Student: How does a nanobody grip helices and loops where greasy side chains, which favor burial, lie among charged and polar ones, which need water or a partner? My target is an NAD-binding protein from Actinomycetes, possibly just one domain.

Target: MDAATGKLLANLALGVTLQGLVEALRLGRANGLDAAAVLGLLEGTGLGAIAGMKGPSITDGTFGDTQFSADLLAKDARLMLRSTPDPLPAVTALLQSLTEAQRAGAGDDDIAVVTRPELG

Starting nanobody: QVQLQESGGGLVQAGGSLRLSCAASGYTSRFYQEGWYRQAPGKEREFVAAIVYGIFAFYADSVKGRFTISRDNAKNTVYLQMNSLKPEDTAVYYCAASKTGGDDYDYWGQGTQVTVSS

Co-folded model of the target and the binder:
């Protein structure tokens, strides 16, 4: 496996689980759970890693200490979609969330910024 | 400014092991990705291993199962554990890092020589 393919798959895994976290936060809010409660419930699940990684930014509401920007992951999401003729529905949903962050002027913020609409 | 310094290279017999280290200075946040590349005389530099977000490791086919990349966040250091070394692994090994998810690595070390004798 070459470096470019490995990186793209790693970013798919990161991005798809991040989109799952967005939707978990949304579902939790609709059912009376705040972000800290949702993050705690996700510990030990398939979303535990992304919840742990981005949890501090989410609970603090701060996204300017960028590790991987919304702009760059959006670029990779578009590359993922171009890399196969088959649909990638989870990547499409992720790209929608990233594009909304970009339209809000948050393209240079960390990818965790896609959770901000769910935090009230 | 960010600097990467490799260490741990040397001469080793075939079948032996070495551990390369890449210490980063001038940057205290976690890099988006870190990797190892190697270049043998007369050959192009080739990918060896990378780790993304300190979590997702991947390897060139020629080293898979023999080499392991890992990261020590407290020391801001990346390692390449090289086992079952072969003469074909002889090369200068470079570490590389990027702060962001761009296509190119932003920083490169000076390189460390690994020589595997028969």
């Amino acid at each position: 496996m070459d470096a470019a393919t490995g990186k793209l798959l790693a970013n798919l895994a990161l991005g798809v689980t991040l989109q799952g976290l967005v939707e978990a936060l949304r579902l939790g809010r609709a059912n009376g759970l705040d972000a800290a409660a949702v993050l705690g419930l996700l510990e030990g699940t398939g979303l535990g890693a992304i919840a742990g990684m981005k949890g501090p930014s989410i609970t603090d509401g701060t996204f300017g200490d960028t590790q991987f920007s919304a702009d760059l992951l959006a670029k990779d999401a578009r590359l993922m979609l171009r890399s196969t003729p088959d649909p990638l529905p989870a990547v499409t949903a992720l790209l929608q969330s990233l594009t909304e962050a970009q339209r809000a002027g948050a393209g240079d913020d960390d990818i965790a910024v896609v959770t901000r609409p769910e935090l009230g | 400014q960010v600097q990467l310094q490799e260490s741990g290279g040397g001469l080793v017999q075939a079948g032996g092991s070495l551990r390369l280290s890449c210490a980063a200075s001038g940057y205290t946040s976690r890099f988006y990705q870190e990797g190892w590349y190697r270049q043998a005389p007369g050959k192009e530099r080739e990918f060896v291993a990378a780790i993304v977000y300190g979590i997702f490791a991947f390897y060139a086919d020629s080293v898979k199962g023999r080499f392991t990349i890992s990261r020590d966040n407290a020391k801001n250091t990346v390692y390449l554990q090289m086992n079952s070394l072969k003469p074909e692994d002889t090369a200068v090994y470079y570490c590389a890092a990027s702060k962001t998810g761009g296509d190119d690595y932003d920083y490169w070390g000076q390189g460390t020589q690994v020589t595997v004798s028969s």

Tutor: The structures here are models, so every effect on binding is a prediction rather than a measurement. Numbering runs sequentially along each chain, with no antibody scheme. Mutations are in the nanobody, and their contact partners belong to the target. Each mutant is compared with its parent, the best design so far.

Student: The starting design has no reliable pose, so Tyr53 in CDR2 has no known partners. Would Y53R leave predicted binding unaffected?

Tutor: No, it would drop. The pose remains uncertain, so contacts cannot say why.

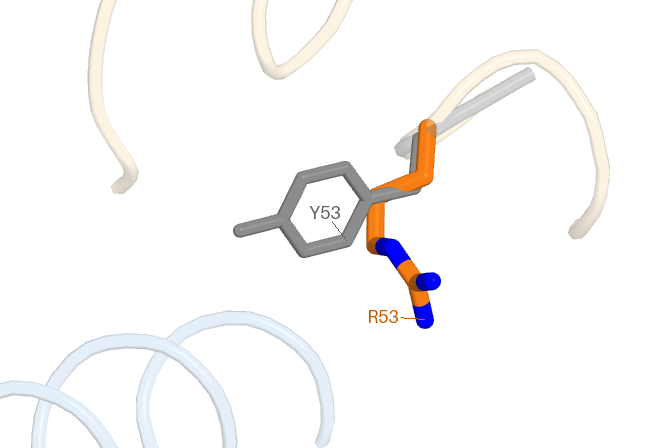
Y53R, with the old binder laid onto the new pose: old side chains are gray, new ones orange and target residues blue, though none is near enough to draw here. Here and below, any dashes link polar atoms that lie close in one sampled model; the text follows the consensus of the predictions, so the two can differ.

Student: Gly101 in CDR3 has no assignable contacts either. Should G101F be considered a downgrade?

Tutor: Yes, a predicted downgrade. The added ring brings no settled pose, and we keep the starting design.

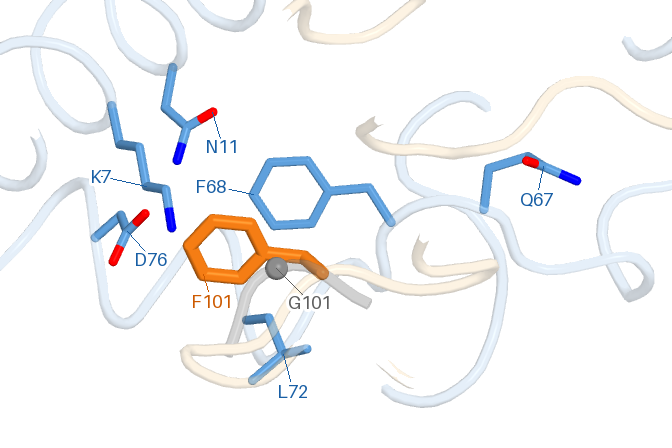
G101F with target Lys7, Asn11, Gln67 and Phe68.

Student: R30K/F58Y changes CDR1 and CDR2, again with no established contacts. Is it a predicted gain in affinity?

Tutor: Yes, modeled affinity improves, and this becomes the parent. A credible pose appears: the Lys30 backbone hydrogen-bonds to target Gln67, while Tyr58 lies against Ala3, Gly6, Lys7 and Ala10. Such small helix residues plausibly leave room for a flat ring, but neither mutation can take the credit alone.

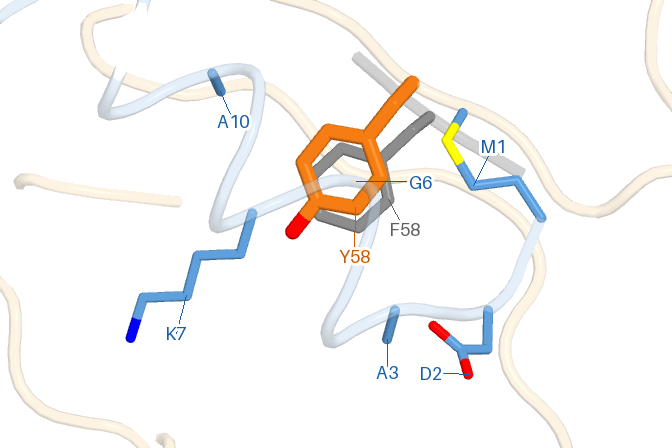
F58Y with target Ala3, Gly6, Lys7 and Ala10.

Student: In this parent, the Gly101 backbone hydrogen-bonds to target Lys7. Would G101L outcompete it?

Tutor: No, it is predicted to lose heavily, and the pose becomes unreliable. Leucine may crowd the site or forbid a backbone shape that glycine allows.

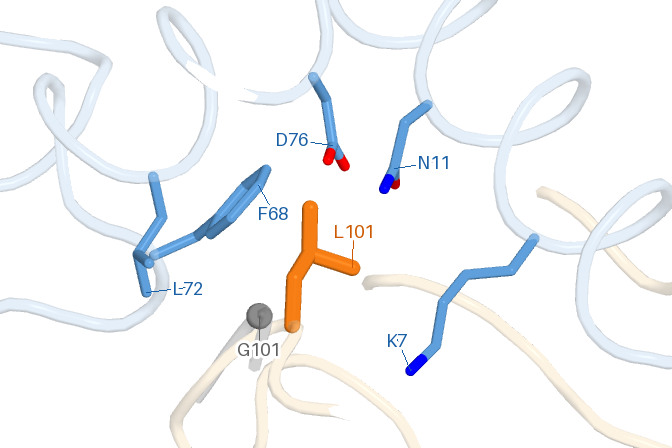
G101L with target Lys7, Asn11, Phe68 and Leu72.

Student: Phe56 in CDR2 rests on target Ala10, Ala13 and Leu14. Would F56R leave binding as it is?

Tutor: No, predicted binding falls sharply, with no dependable pose. That patch is nonpolar, so arginine would probably shed water without finding a partner for its charge.

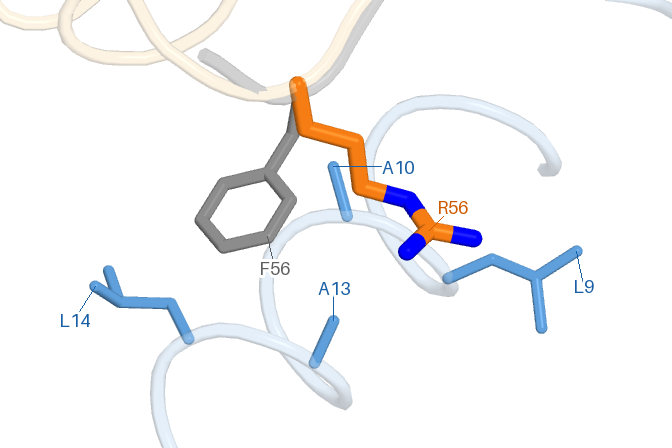
F56R laid onto the parent's pose, with target Ala10, Ala13 and Leu14.

Student: F56L/G101N alters both that ring on the nonpolar patch and the glycine bonded to Lys7. Is it a downgrade?

Tutor: Yes, in the prediction, and the pose is again uncertain. Leucine may cover the patch less well, or asparagine may disturb CDR3; the pair cannot separate these possibilities.

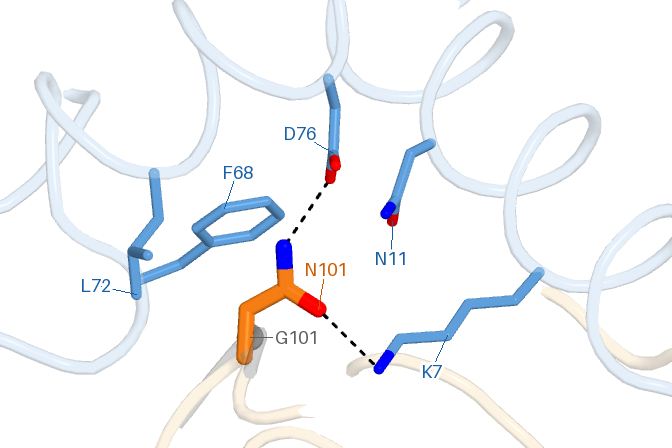
G101N with target Lys7, Asn11, Phe68 and Leu72.

Student: Thr100 in CDR3 only grazes target Gln67. Does T100D gain affinity?

Tutor: No, computed affinity is essentially unchanged, so the parent stays. Asp100 brushes Gln67 and Leu72, and Tyr58 picks up target Met1. Position 100 probably remains exposed enough to keep a charge hydrated.

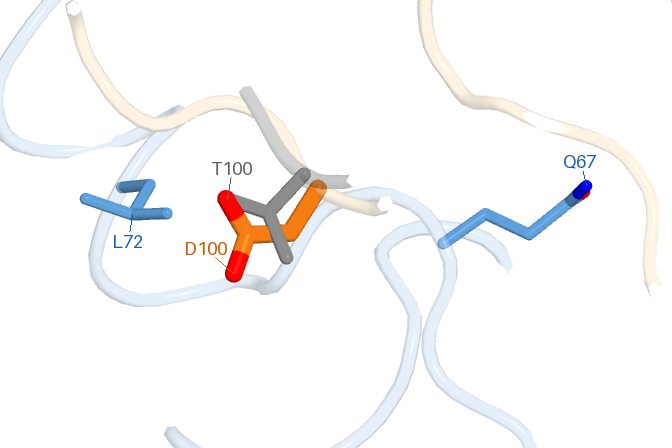
T100D with target Gln67 and Leu72.

Student: Tyr58 covers target Ala3, Gly6, Lys7 and Ala10. Would Y58E beat the parent?

Tutor: No, it is expected to lose badly, and no trustworthy pose remains. Although Lys7 is nearby, a carboxylate seems a poor replacement for a broad face against the helix.

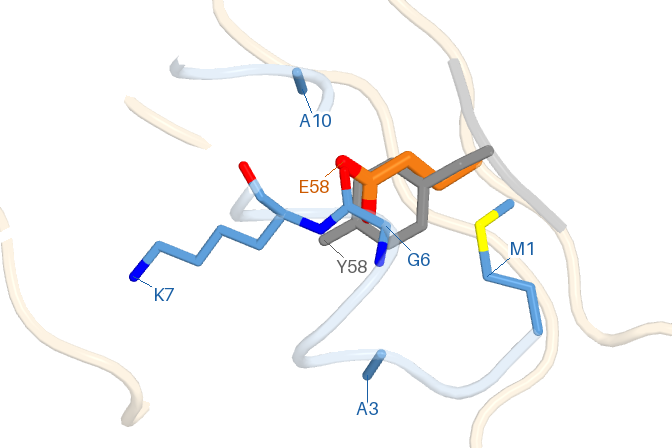
Y58E laid onto the parent's pose, with target Ala3, Gly6, Lys7 and Ala10.

Student: Would Y58L, on that same stretch of helix, leave binding unaffected?

Tutor: No, modeled binding drops steeply, again without a firm pose. Being greasy is evidently not enough. Both replacements suggest that tyrosine's flat shape, perhaps with its hydroxyl, matters here.

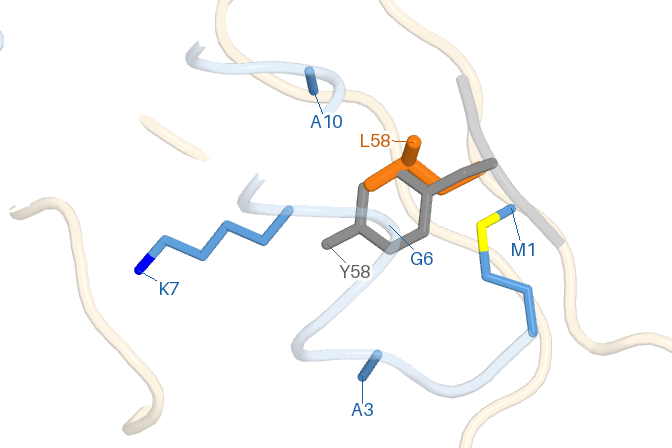
Y58L laid onto the parent's pose, with target Ala3, Gly6, Lys7 and Ala10.

Student: Tyr53 now sits against target Leu14, Met53 and Gln67. Should we count Y53I as a downgrade?

Tutor: No, it is a large predicted upgrade and the new parent. Ile53 keeps Leu14 and Gln67 but leaves the target's Met53. Lys30 trades its backbone hydrogen bond for packing against Gln67, and nanobody Asp61 reaches Met1. A compact hydrophobe may let the loops seat better, though the contacts alone hardly explain so big a gain.

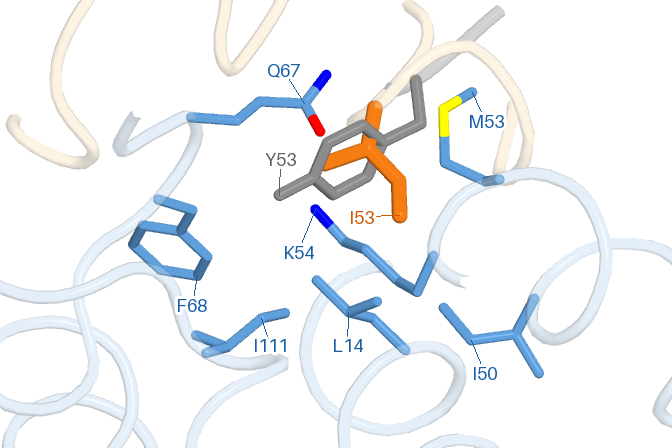
Y53I with target Leu14, Met53, Gln67 and Phe68.

Student: Tyr32 in CDR1 touches target Lys7 and Phe68 and hydrogen-bonds to Asn11. Does Y32F raise affinity?

Tutor: No, it greatly reduces predicted affinity. Phe32 keeps Phe68 but otherwise lies against Leu14, Met53 and Gln67. Ile53 gains target Met53 and the Gly101 backbone bonds to Gln67, while Lys30, Phe31 and Ile53 lose their contacts with Gln67. Without a polar tip, the ring may drift toward greasier neighbors and disturb the interface.

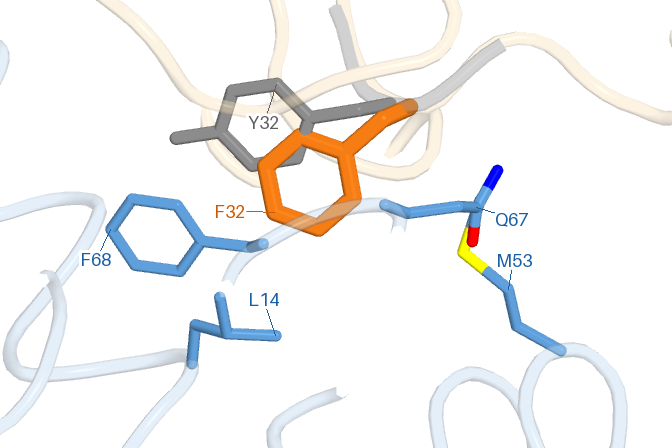
Y32F, with the old binder laid onto the new pose, and target Leu14, Met53, Gln67 and Phe68.

Student: Back at Gly101, with its backbone bond to Lys7, would G101A outcompete the parent?

Tutor: No, it loses in the model. Ala101 instead bonds backbone to backbone with Gln67 and touches Phe68. Neighboring contacts reshuffle, with Ile53 moving from Gln67 to target Met53 and Ile55 losing Met53. Even a methyl group seems to shift the loops, which fits the poor showing of larger residues here.

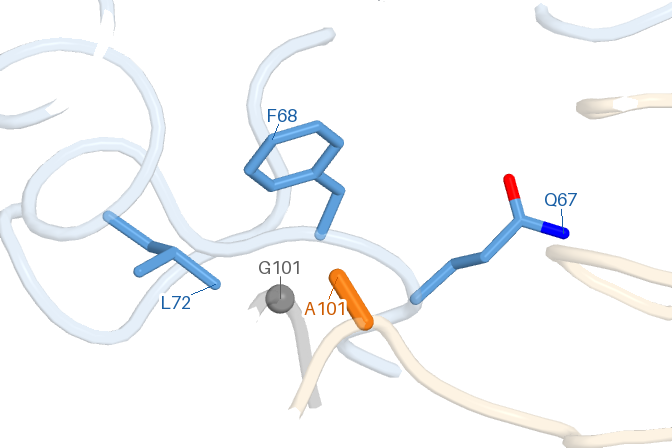
G101A with target Gln67, Phe68 and Leu72.

Student: Ile53 contacts target Leu14 and Gln67, and Ile55 contacts Ala49 and Met53. Would I53Y/I55L leave binding unchanged?

Tutor: No, computed binding drops a long way. Tyr53 regains target Met53, and Leu55 keeps its predecessor's partners. Phe31 loses its backbone bond to Gln67, although Asp103 gains a salt bridge to Lys75. Undoing Y53I could explain the loss, so Leu55 cannot be judged separately.

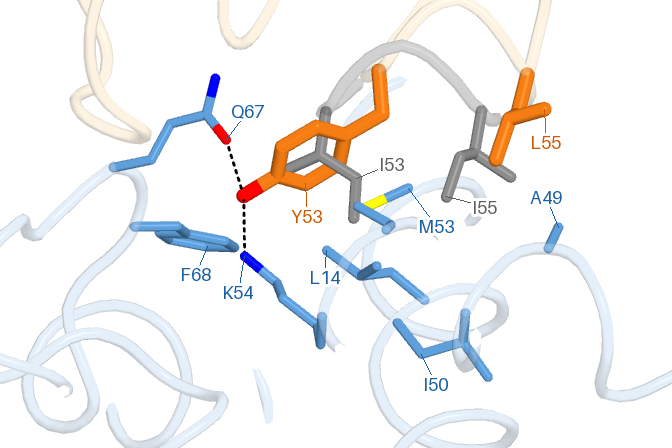
I53Y/I55L with target Leu14, Ala49, Met53 and Gln67.

Student: Asp103 in CDR3 forms a salt bridge with target Lys7. Is D103T a downgrade?

Tutor: Yes, a severe predicted one, leaving the pose in doubt. Threonine is polar but uncharged, so the lost charge pairing is the likely cause.

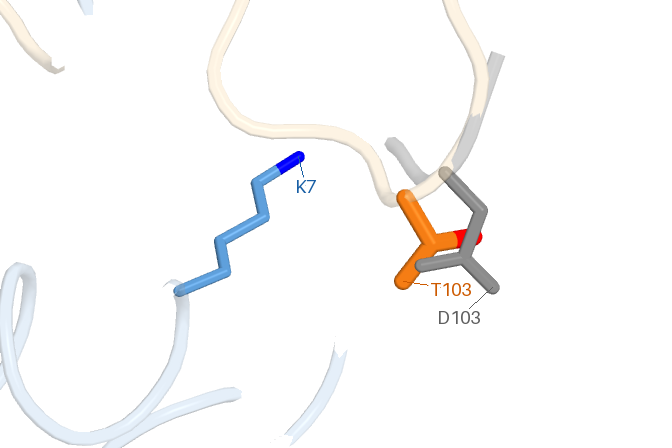
D103T with target Lys7.

Student: Tyr59 in CDR2 just skims target Met1. Does Y59D improve affinity?

Tutor: No, expected affinity is about level, and we retain the parent. Asp59 skims Met1 too. Unlike its neighbor Tyr58, this position seems too peripheral to matter much.

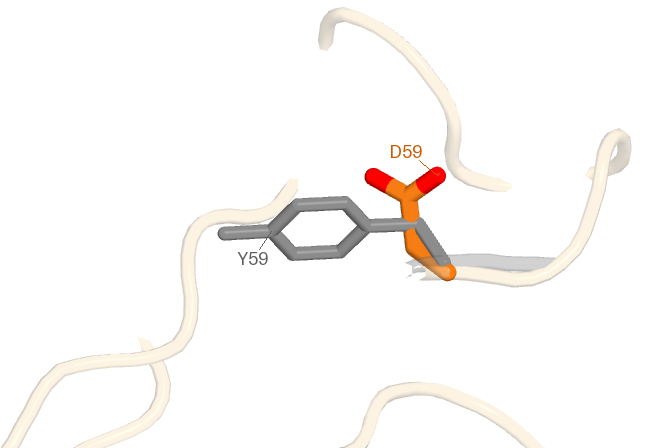
Y59D, with no target residue near enough to draw.

Student: Gln33 in CDR1 scarcely reaches target Lys7, while Tyr58 covers the helix from Ala3 to Ala10. Would Q33Y/Y58T outcompete the parent?

Tutor: No, it is predicted to lose by a wide margin, with no convincing pose. Removing the ring at 58 fits the earlier losses there, but Tyr33 could also contribute.

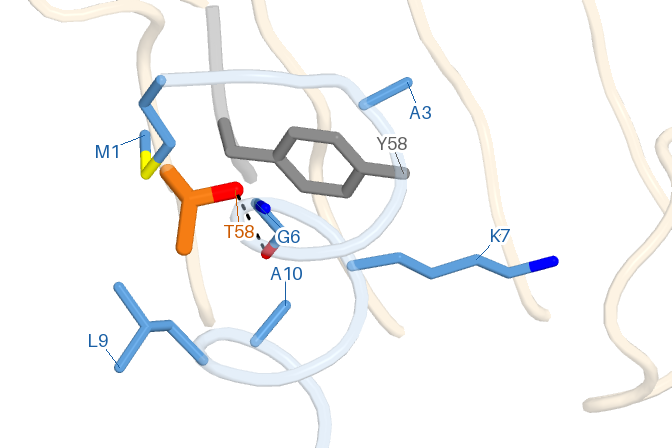
Y58T with target Ala3, Gly6, Lys7 and Ala10.

Student: Tyr32 still touches Lys7 and Phe68 and bonds to Asn11. Would Y32R leave binding unaffected?

Tutor: No, predicted binding rises, making this the parent. Arg32 lies against Phe68 and Leu72. Nanobody Ser29 gains a hydrogen bond to Asp65, and Val52 and Ile53 both reach Phe68. These gains apparently outweigh a positive charge near Lys7 and the loss of Gly102's backbone bond to that lysine. The Asn11 bond is therefore dispensable. Perhaps position 32 suits a long side chain with a polar end, which tyrosine and arginine have and phenylalanine lacks.

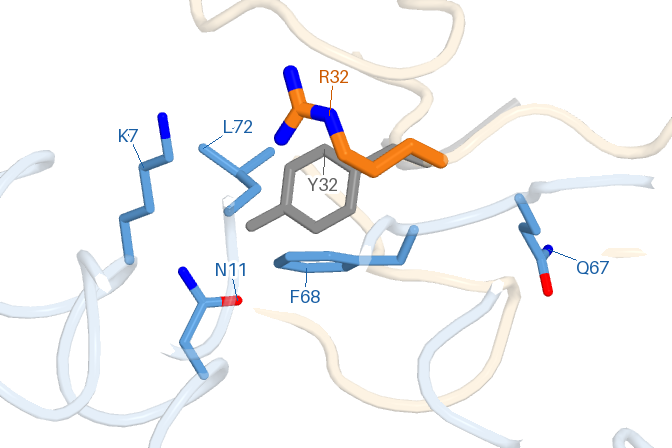
Y32R with target Lys7, Asn11, Phe68 and Leu72.

Student: Gly102 now has no steady partner, and Asp103 pairs with target Lys7. Should G102A/D103W be considered a downgrade?

Tutor: Yes, a large one in the prediction, and no secure pose survives. Losing the salt bridge is a plausible cause, as with D103T, though tryptophan's bulk or a stiffer loop may add to it.

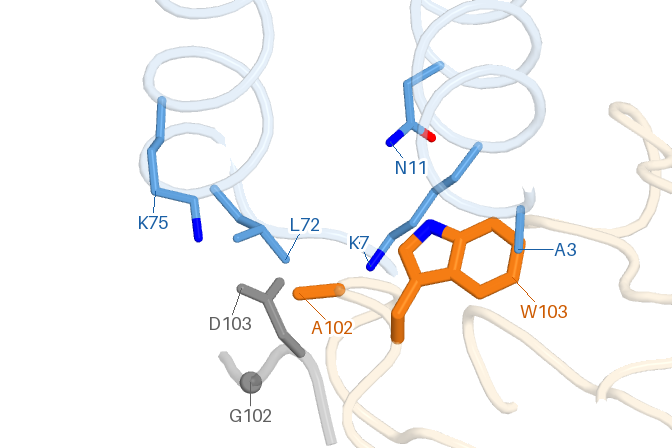
G102A/D103W laid onto the parent's pose, with target Lys7, Asn11, Leu72 and Lys75.

Student: Which design comes out best overall?

Tutor: The one carrying R30K/Y32R/Y53I/F58Y. It is predicted to bind far better than the start, with a confidently modeled interface.

Its sequence: QVQLQESGGGLVQAGGSLRLSCAASGYTSKFRQEGWYRQAPGKEREFVAAIVIGIFAYYADSVKGRFTISRDNAKNTVYLQMNSLKPEDTAVYYCAASKTGGDDYDYWGQGTQVTVSS

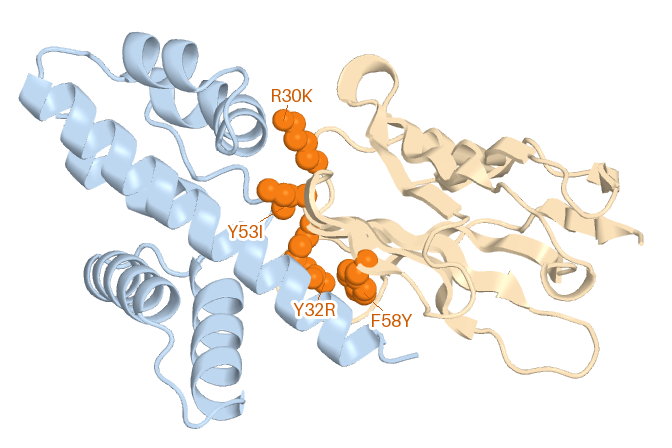
The whole final complex, with the target pale blue, the nanobody pale orange and side chains that differ from the start as orange spheres.

Student: So what does this target want from a binder?

Tutor: The predictions favor aromatic rings against its first helix: Tyr58 over Ala3, Gly6, Lys7 and Ala10, and Phe56 over Ala10, Ala13 and Leu14. Beside them, they favor compact hydrophobes, with Ile53 on Leu14, Gln67 and Phe68, and Ile55 on Ala49 and Met53. Val52 and framework Phe47 add packing on Phe68 and Ala3, though neither is varied here.

They also favor a negative charge at nanobody position 103 for target Lys7, glycine at 101, and a long, polar-tipped residue at 32, with arginine doing best. CDR1 holds the target's loop through Ser29 bonding to Asp65, and Lys30 and the Phe31 backbone meeting Gln67.

Peripheral positions 59 and 100 tolerate aspartate without predicted gain. The models advise against charge on the nonpolar patch under 56, giving up the ring at 58, tyrosine or arginine at 53, phenylalanine at 32, a side chain at 101, and removing the acid at 103.